Sequence edits to a minibinder against a probable chorismate pyruvate-lyase

The target is a probable chorismate pyruvate-lyase from Pseudomonadota.

Target sequence: MFDPNKFNWRIFNPDEGVPEHVCQWLLDSQSLTAKLRDKYIDFKVNVLSQQKDKPFDCELKSLGSVSHKTIFVREVELIGSNAPVVFARSVIPHTDDTNIILKIGSRPLGEILFNDPNIKRGQLEVGEFNNIWARRSTFSIGITNLLVTEIFLETLYA

Starting binder sequence: MSEEERILRIIEEIIREAEREGNEKALHFFRLLYRVFKAGDIEPEDALEFIQTYRVEEARRRAARQ

In silico complex, binder last:
């Protein structure tokens, strides 16, 4: 079960102990989905769920003032070589700004957000728990912030 | 003209209108809708609902300015 409280989150700094094999996946010169499609001919997305849910308190802190909004949580697996290689979790306050993204199908949300020049990305955070690395950042759509967290699974490095 | 082509043309018209009027919220919203609909990530019914909602809101806004 995903639990962001287990990760030691900090602002990403390439000089601070992130293994080289992880660093390549943290850098945003190209979308994560594009990198995965380049690596895996059989790349696909498995949507695990998208539903109303209560996020973790640390996720709510990242989002700021959302106490009066319905919140959707979207969880997907990114699949390469017939195994999950990334777990992605999006915490999405339901507003006029975010209505569109709640209607998307199997496409990874990060890819859509990365390719829109009018969507502002917050500071990238990196986290680690038992040598499992993750990144997260907020994205601003209009006046609404949403949070995307991506866990890099050990199968990604094989 | 297919339904998909018609929907894309409607969205493009809304984008041009939003540009002329300086309506940044609508501009960014419909540019995003265009991309996700063209990619096949949103059904025509959902795209039409967003268009309809916008047209109703614009009609209300015009009435309120009188």
């Amino acid at each position: 079960m995903f639990d962001p409280n287990k990760f030691n989150w900090r602002i990403f700094n390439p000089d601070e102990g992130v293994p080289e094999h992880v660093c390549q996946w943290l850098l945003d010169s190209q979308s994560l989905t594009a990198k995965l499609r380049d690596k895996y001919i059989d790349f696909k997305v498995n949507v695990l769920s998208q539903q109303k849910d209560k996020p973790f308190d640390c996720e709510l802190k990242s989002l700021g003032s959302v106490s009066h909004k319905t919140i959707f949580v979207r969880e997907v697996e990114l699949i390469g070589s017939n195994a999950p290689v990334v777990f992605a979790r999006s915490v999405i306050p339901h507003t006029d700004d975010t209505n569109i993204i709640l209607k998307i199908g199997s496409r990874p949300l990060g890819e859509i957000l990365f390719n829109d020049p009018n969507i502002k990305r917050g500071q990238l955070e990196v986290g680690e728990f038992n040598n499992i690395w993750a990144r997260r950042s907020t994205f601003s759509i209009g006046i609404t912030n949403l949070l995307v967290t991506e866990i890099f699974l050990e199968t990604l490095y094989a | 003209m297919s339904e998909e082509e018609r929907i894309l043309r409607i969205i493009e018209e809304i984008i041009r209108e939003a540009e002329r009027e300086g309506n940044e919220k609508a501009l960014h919203f419909f540019r995003l809708l265009y991309r996700v609909f063209k990619a096949g990530d949103i059904e025509p019914e959902d795209a039409l609902e967003f268009i309809q909602t916008y047209r109703v809101e614009e009609a209300r806004r015009r009435a309120a300015r009188q």

All structures and binding effects here are model predictions, and experiments could show something different.

1. K25R+F50D is predicted to impair binding relative to the starting design, the initial parent. In the parent, Lys25 on helix 2 grazes target Asp96 and Asp97, while Phe50 on helix 3 rests against target Asn99, Ile100 and Lys103. The mutant cannot be placed reliably. A carboxylate is probably a poor substitute for a ring covering an isoleucine, although the two edits are not separated.

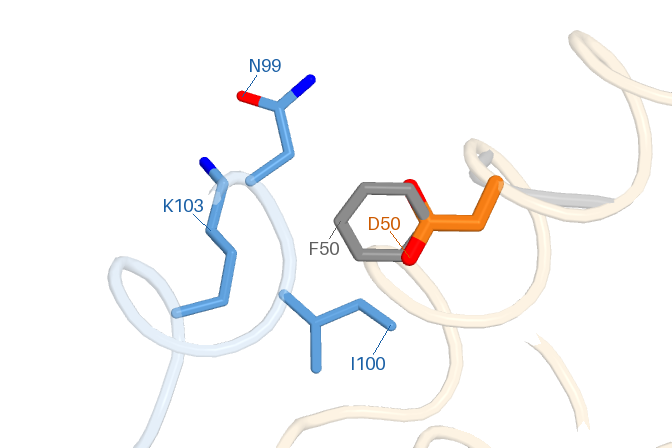
F50D, overlaid on the parent's pose, is shown with the old side chain in gray, the new one in orange and target Asn99, Ile100 and Lys103 in blue. Throughout, dashed lines are the polar contacts of just the one model drawn; the text follows the consensus of the predictions, so the two can differ.

2. F29V+L32K+A39W scores below the parent. On binder helix 2, Phe29 and Leu32 both lie against target Ile100, and Ala39 just reaches target Arg107. No dependable bound structure emerges for the mutant. Shrinking one nonpolar contact and charging another may spoil the packing around target Ile100, and the bulky tryptophan could also contribute.

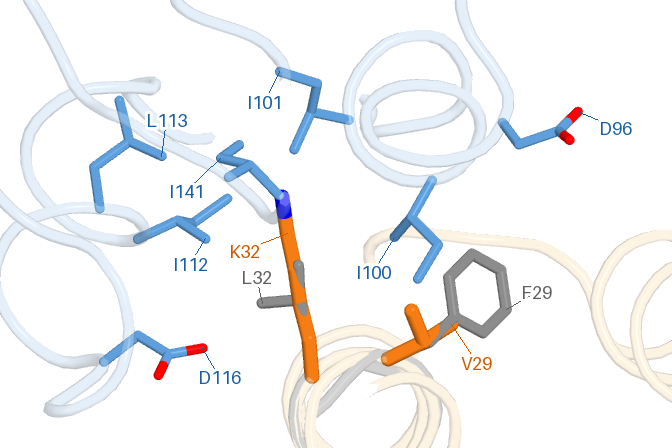
L32K and F29V are overlaid on the parent's pose near target Ile100, Ile101, Ile112 and Asp116.

3. L33M+D46E+F50I is computed to be unfavorable. The parent's Leu33 on helix 2 and Asp46 on helix 3 only brush target Ile100 and Lys103, respectively, whereas its Phe50 makes firmer contact. The mutant's position on the target is uncertain. Both mutants that remove Phe50 fall below the parent, which suggests a role for the ring without isolating it.

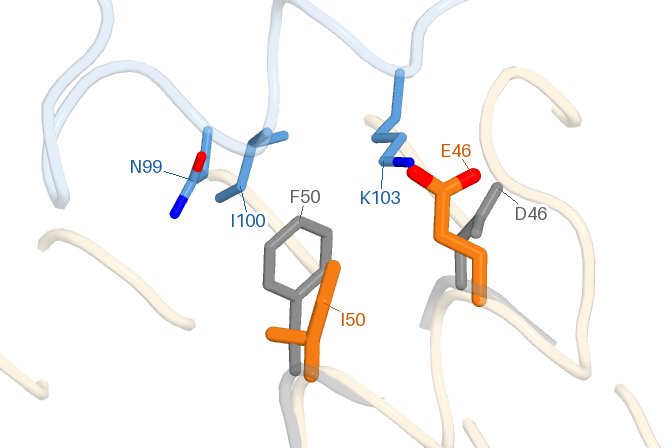
F50I and D46E are superimposed on the parent's pose beside target Asn99, Ile100 and Lys103.

4. V36I+D46Y scores about level with the parent and is not kept. On binder helix 2, Val36 contacts target Ile112, and the larger Ile36 also reaches target Ile100. Binder Tyr46 lies more fully against target Lys103 than the aspartate does. Target Ile100 also gains binder Leu33 as a partner but loses binder Ile42, and the changes bring no net benefit.

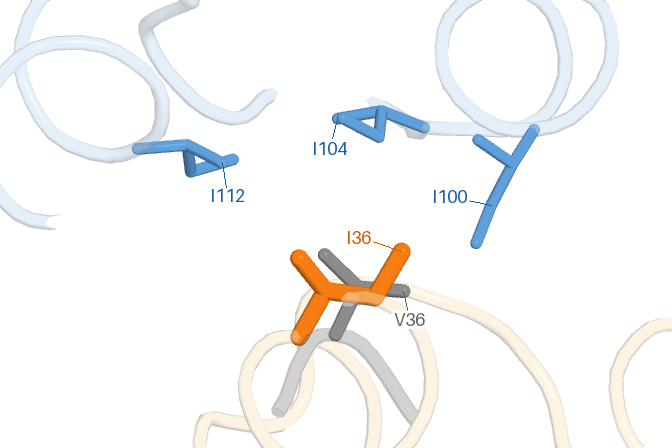
V36I is shown with target Ile100, Ile104 and Ile112.

5. E12R is computed to be neutral, and the parent stays. Binder position 12, on helix 1, makes no lasting contact with the target as either residue, which probably explains why the charge reversal is tolerated. Binder Val36 loses its contact with target Ile112 at no evident cost.

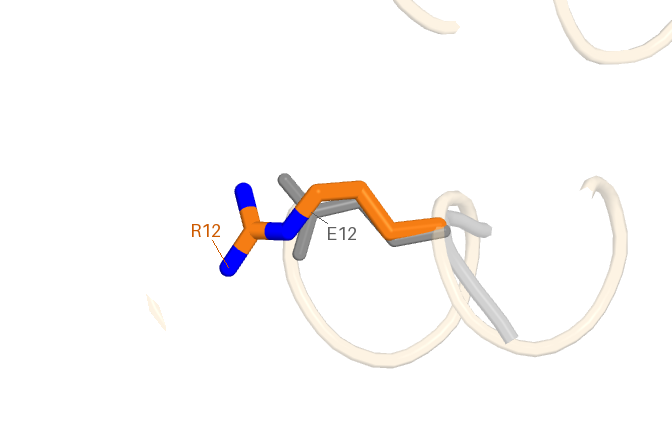
E12R is shown with no target residue near enough to draw.

6. L32Y+I42W is predicted to destabilize the complex. The parent's Leu32 touches target Ile100, and its Ile42, in the loop between helices 2 and 3, touches target Ile100 and Lys103. The mutant has no well-defined binding mode. The tryptophan may be too large, or the tyrosine hydroxyl may be poorly accommodated among nonpolar side chains.

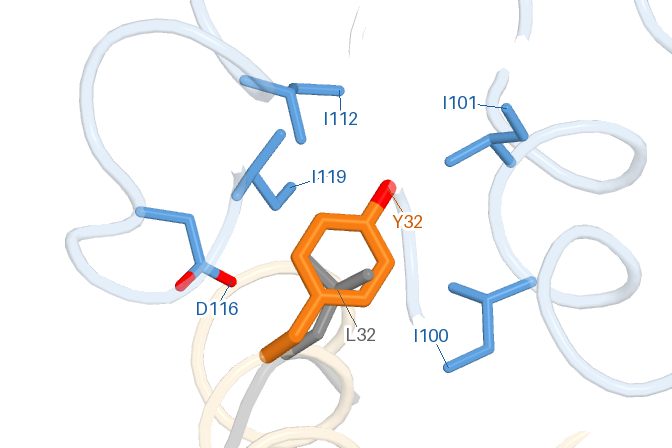
L32Y is overlaid on the parent's pose among target Ile100, Ile101, Ile112, Asp116 and Ile119.

7. R35V+D46S is inferior by the score. In the parent, Arg35 on helix 2 lies against target Asp116 and forms a salt bridge with it, while binder Asp46 is peripheral. The mutant's contacts cannot be assigned with confidence, but valine has neither the charge nor the reach for that bridge, a plausible cause of the decline.

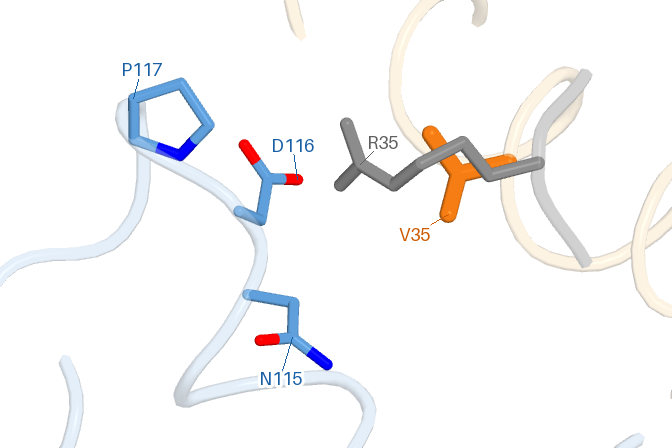
R35V is shown beside target Asn115, Asp116 and Pro117.

8. D41Y+I42L is predicted to improve binding greatly, and this mutant becomes the parent. Binder Asp41, in the loop, contacts target Ile104, makes a backbone hydrogen bond to target Gly105 and forms a salt bridge with target Arg107. Tyr41 instead lies across target Arg107, Pro108 and Ile112 and hydrogen-bonds to target Glu111. Binder Leu42 keeps the contact with target Lys103 but leaves target Ile100, which binder Leu33 and Val36 now engage. Binder Arg35 also reaches target Pro117. The broad tyrosine ring and closer packing of helix 2 may outweigh the lost bridge, but the gain belongs to the two edits together.

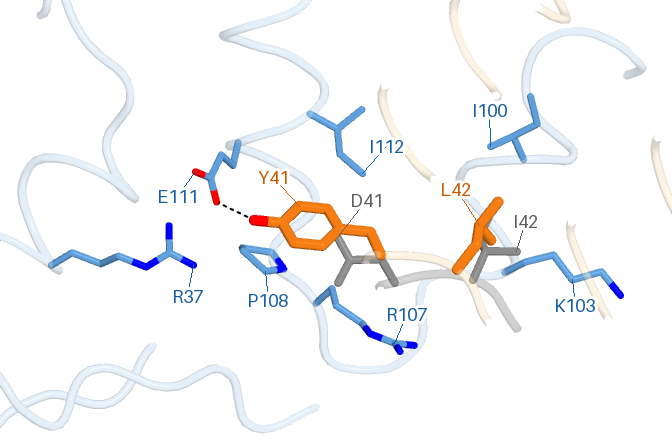
D41Y and I42L are shown with target Ile100, Lys103, Arg107, Pro108, Glu111 and Ile112.

9. F29R+L42P scores far below the new parent. The edits replace binder Phe29, which covers target Ile100, and binder Leu42, which leans on target Lys103. The model finds no convincing placement for the mutant. Arginine brings charge to a nonpolar contact and proline restricts the loop backbone, so either could be responsible.

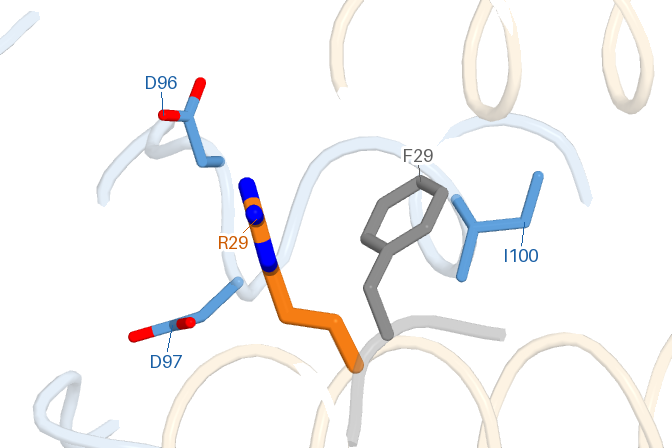
F29R is shown near target Asp96, Asp97 and Ile100.

10. L32F is predicted to stabilize the complex and is carried forward. Binder Leu32 contacts only target Ile100, whereas Phe32 extends to target Ile101, Ile112, Asp116, Ile119 and Ile141 as well. The ring appears to fill an isoleucine-lined pocket that leucine only borders. This single edit gains even though binder Tyr41 loses its contact with target Pro108 and its hydrogen bond to target Glu111.

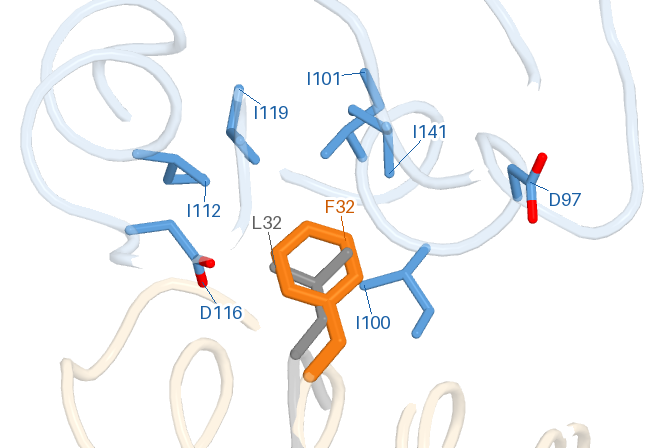
L32F is shown among target Ile100, Ile101, Ile112, Asp116, Ile119 and Ile141.

11. E43D+E58D is superior by the score and becomes the parent. Binder loop residue 43 forms a salt bridge with target Arg107 both before and after, and binder residue 58 on helix 3 has no persistent target contact in either form. Each edit shortens an acidic side chain while keeping its charge. The contacts do not explain the gain.

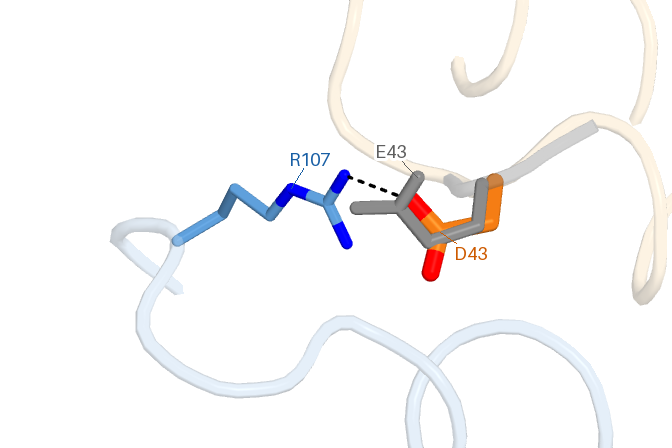
E43D is shown next to target Arg107.

12. D46L is computed to be strongly unfavorable. In this parent, Asp46 sits against target Lys103, and the leucine mutant cannot be positioned reliably. Lost charge attraction may play a part, as may the fit of a branched nonpolar side chain. The neutral result with Tyr46 in mutant 4, albeit in another background, argues against a strict need for an acid or a small residue.

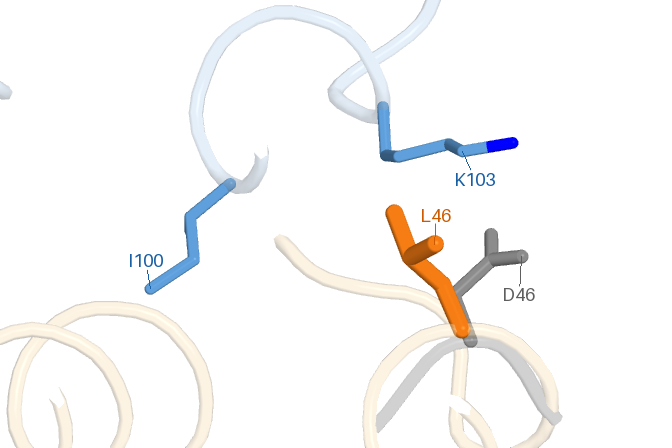
D46L is superimposed on the parent's pose beside target Ile100 and Lys103.

13. F32Q is predicted to impair binding severely. Of the pocket contacts made by binder Phe32, Gln32 retains only target Ile100, and binder Arg35 also loses target Pro117. A polar amide probably cannot replace a hydrophobic ring among isoleucines. Together with L32F, this single edit marks binder position 32 as a predicted anchor.

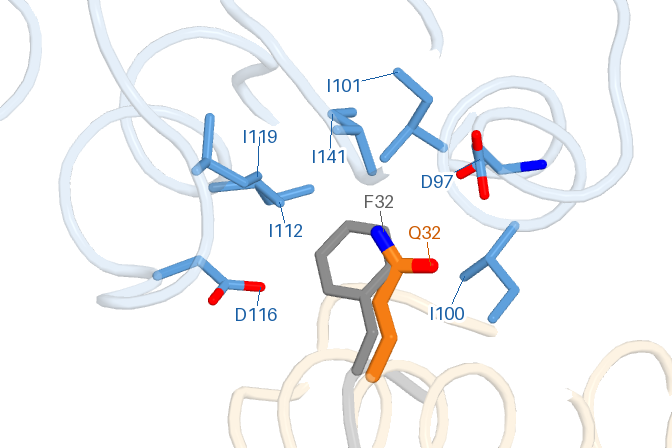
F32Q is shown among target Ile100, Ile101, Ile112, Ile119 and Ile141.

14. L33F+L42M is far inferior by the score. Binder residue 33 touches target Ile100 as either leucine or phenylalanine, while binder residue 42 switches from target Lys103 to Ile100. Binder Val36 and Asp46 lose their contacts with target Ile112 and Lys103, respectively. Crowding around target Ile100 may displace these neighbors, though neither edit is tested alone.

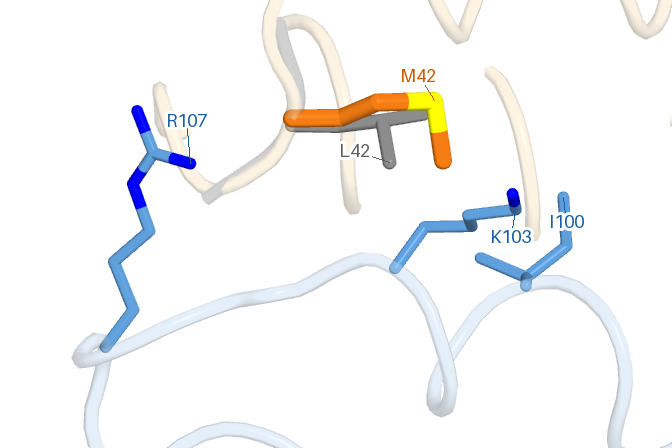
L42M is shown with target Ile100, Lys103 and Arg107.

15. D43E+D46P scores about the same as the parent and is not adopted. Binder Glu43 preserves the salt bridge that Asp43 makes with target Arg107, while binder Pro46 touches target Lys103 more lightly than Asp46 does. Both edits may be tolerated, or their effects may cancel.

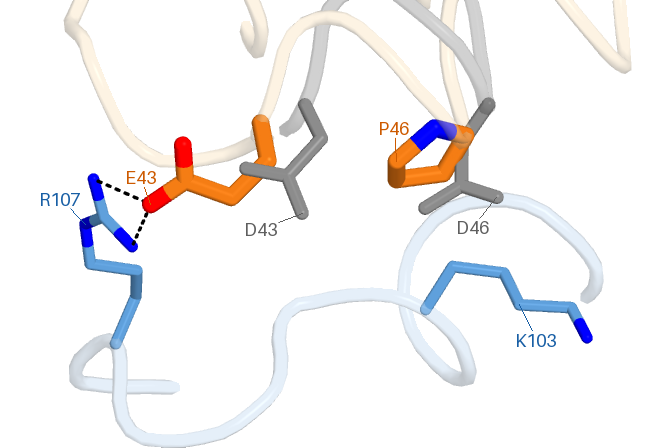
D43E and D46P are shown beside target Lys103 and Arg107.

16. L42F+D43F is predicted to destabilize the complex greatly. The parent's Leu42 contacts target Lys103, and its Asp43 pairs with target Arg107. The mutant's bound arrangement is unresolved. Phenylalanine cannot form that salt bridge, and adjacent aromatic rings may also overfill the space around the loop.

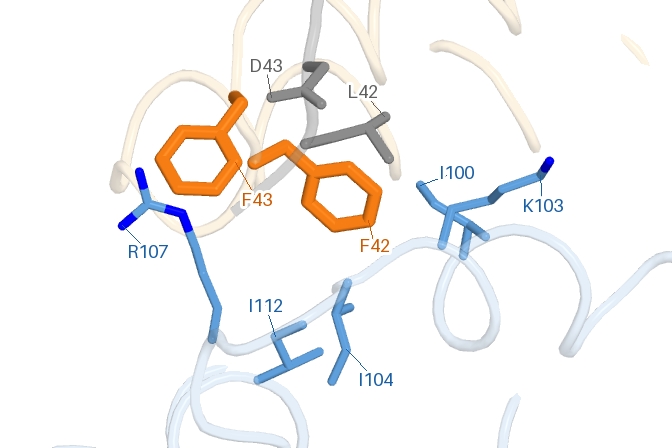
L42F and D43F are shown with target Ile100, Lys103, Ile104, Arg107 and Ile112.

17. I10T+H28A+D46P scores above the parent, and all three edits are kept. Binder residues 10 on helix 1 and 28 on helix 2 have no sustained target contact in parent or mutant. Binder Pro46 rests against target Lys103, as Asp46 does. These contacts leave the gain unexplained, and D46P also occurs in the neutral mutant 15, so it cannot be credited alone.

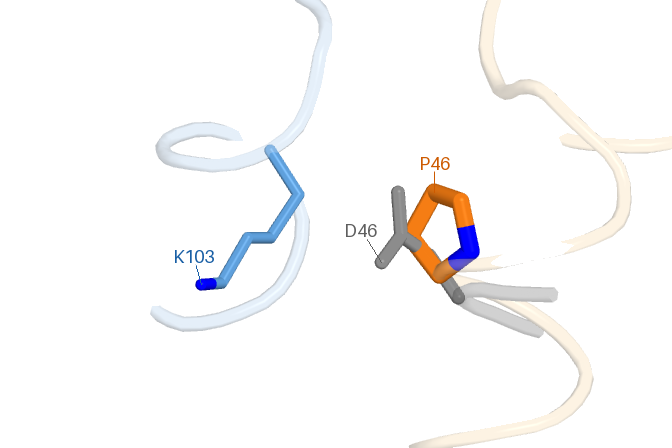
D46P is shown next to target Lys103.

18. F32L+D43E+P46D is computed to be unfavorable, and the parent is retained. Binder Leu32 keeps only target Ile100 from the pocket that Phe32 occupies. Binder Glu43 maintains the bridge to target Arg107, and binder Asp46 meets target Lys103 more loosely than the proline does. Binder Tyr41 regains its hydrogen bond to target Glu111. Given mutant 10, the vacated pocket is the likeliest cause of the decline.

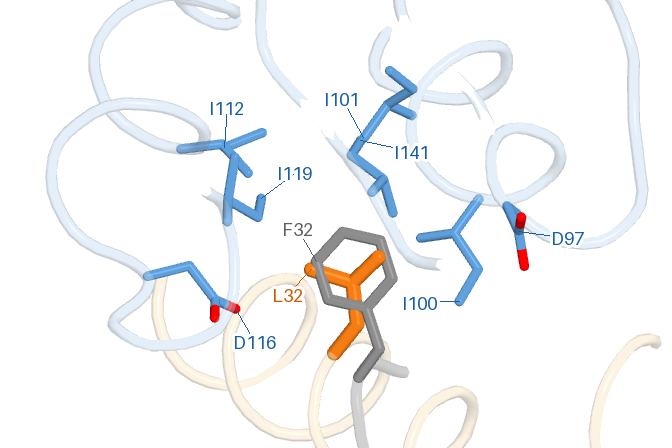
F32L is shown among target Ile100, Ile101, Ile112, Asp116, Ile119 and Ile141.

The best design is mutant 17, which carries I10T+H28A+L32F+D41Y+I42L+E43D+D46P+E58D relative to the start. It scores far above the starting design, and its interface is predicted with confidence.

Final binder sequence: MSEEERILRTIEEIIREAEREGNEKALAFFRFLYRVFKAGYLDPEPALEFIQTYRVEDARRRAARQ

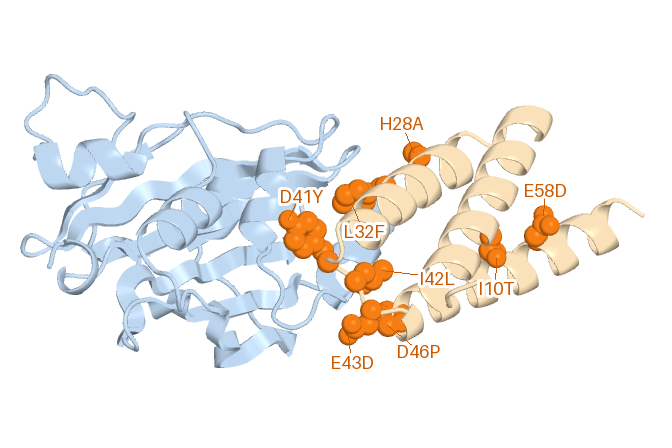
The final complex is shown with the target in pale blue, the binder in pale orange and the side chains that differ from the start as orange spheres.

The predictions favor a binder that covers the hydrophobic surface around target Ile100 and Ile112. The clearest preference is for phenylalanine at binder position 32, where it reaches target Ile101, Ile119 and Ile141; leucine is inferior there and glutamine far inferior. The nonpolar binder residues Phe29, Leu33, Val36 and Phe50 complete the packing around target Ile100. In the binder loop, Tyr41 and Leu42 are favored as a pair, with the ring against target Arg107, Pro108, Glu111 and Ile112 and the leucine against target Lys103 and Ile104.

Around this core, the final model pairs opposite charges: binder Lys25 with target Asp96, binder Arg35 with target Asp116, and an acid at binder position 43 with target Arg107. Binder position 46 accepts proline or aspartate beside target Lys103, but leucine is strongly disfavored. On the less direct evidence of combined edits, the predictions also argue against charged residues at binder positions 29, 32 and 50, removal of the rings at 29 and 50, loss of the salt bridges at 35 and 43, added bulk at 33, and aromatic residues, methionine or proline at 42.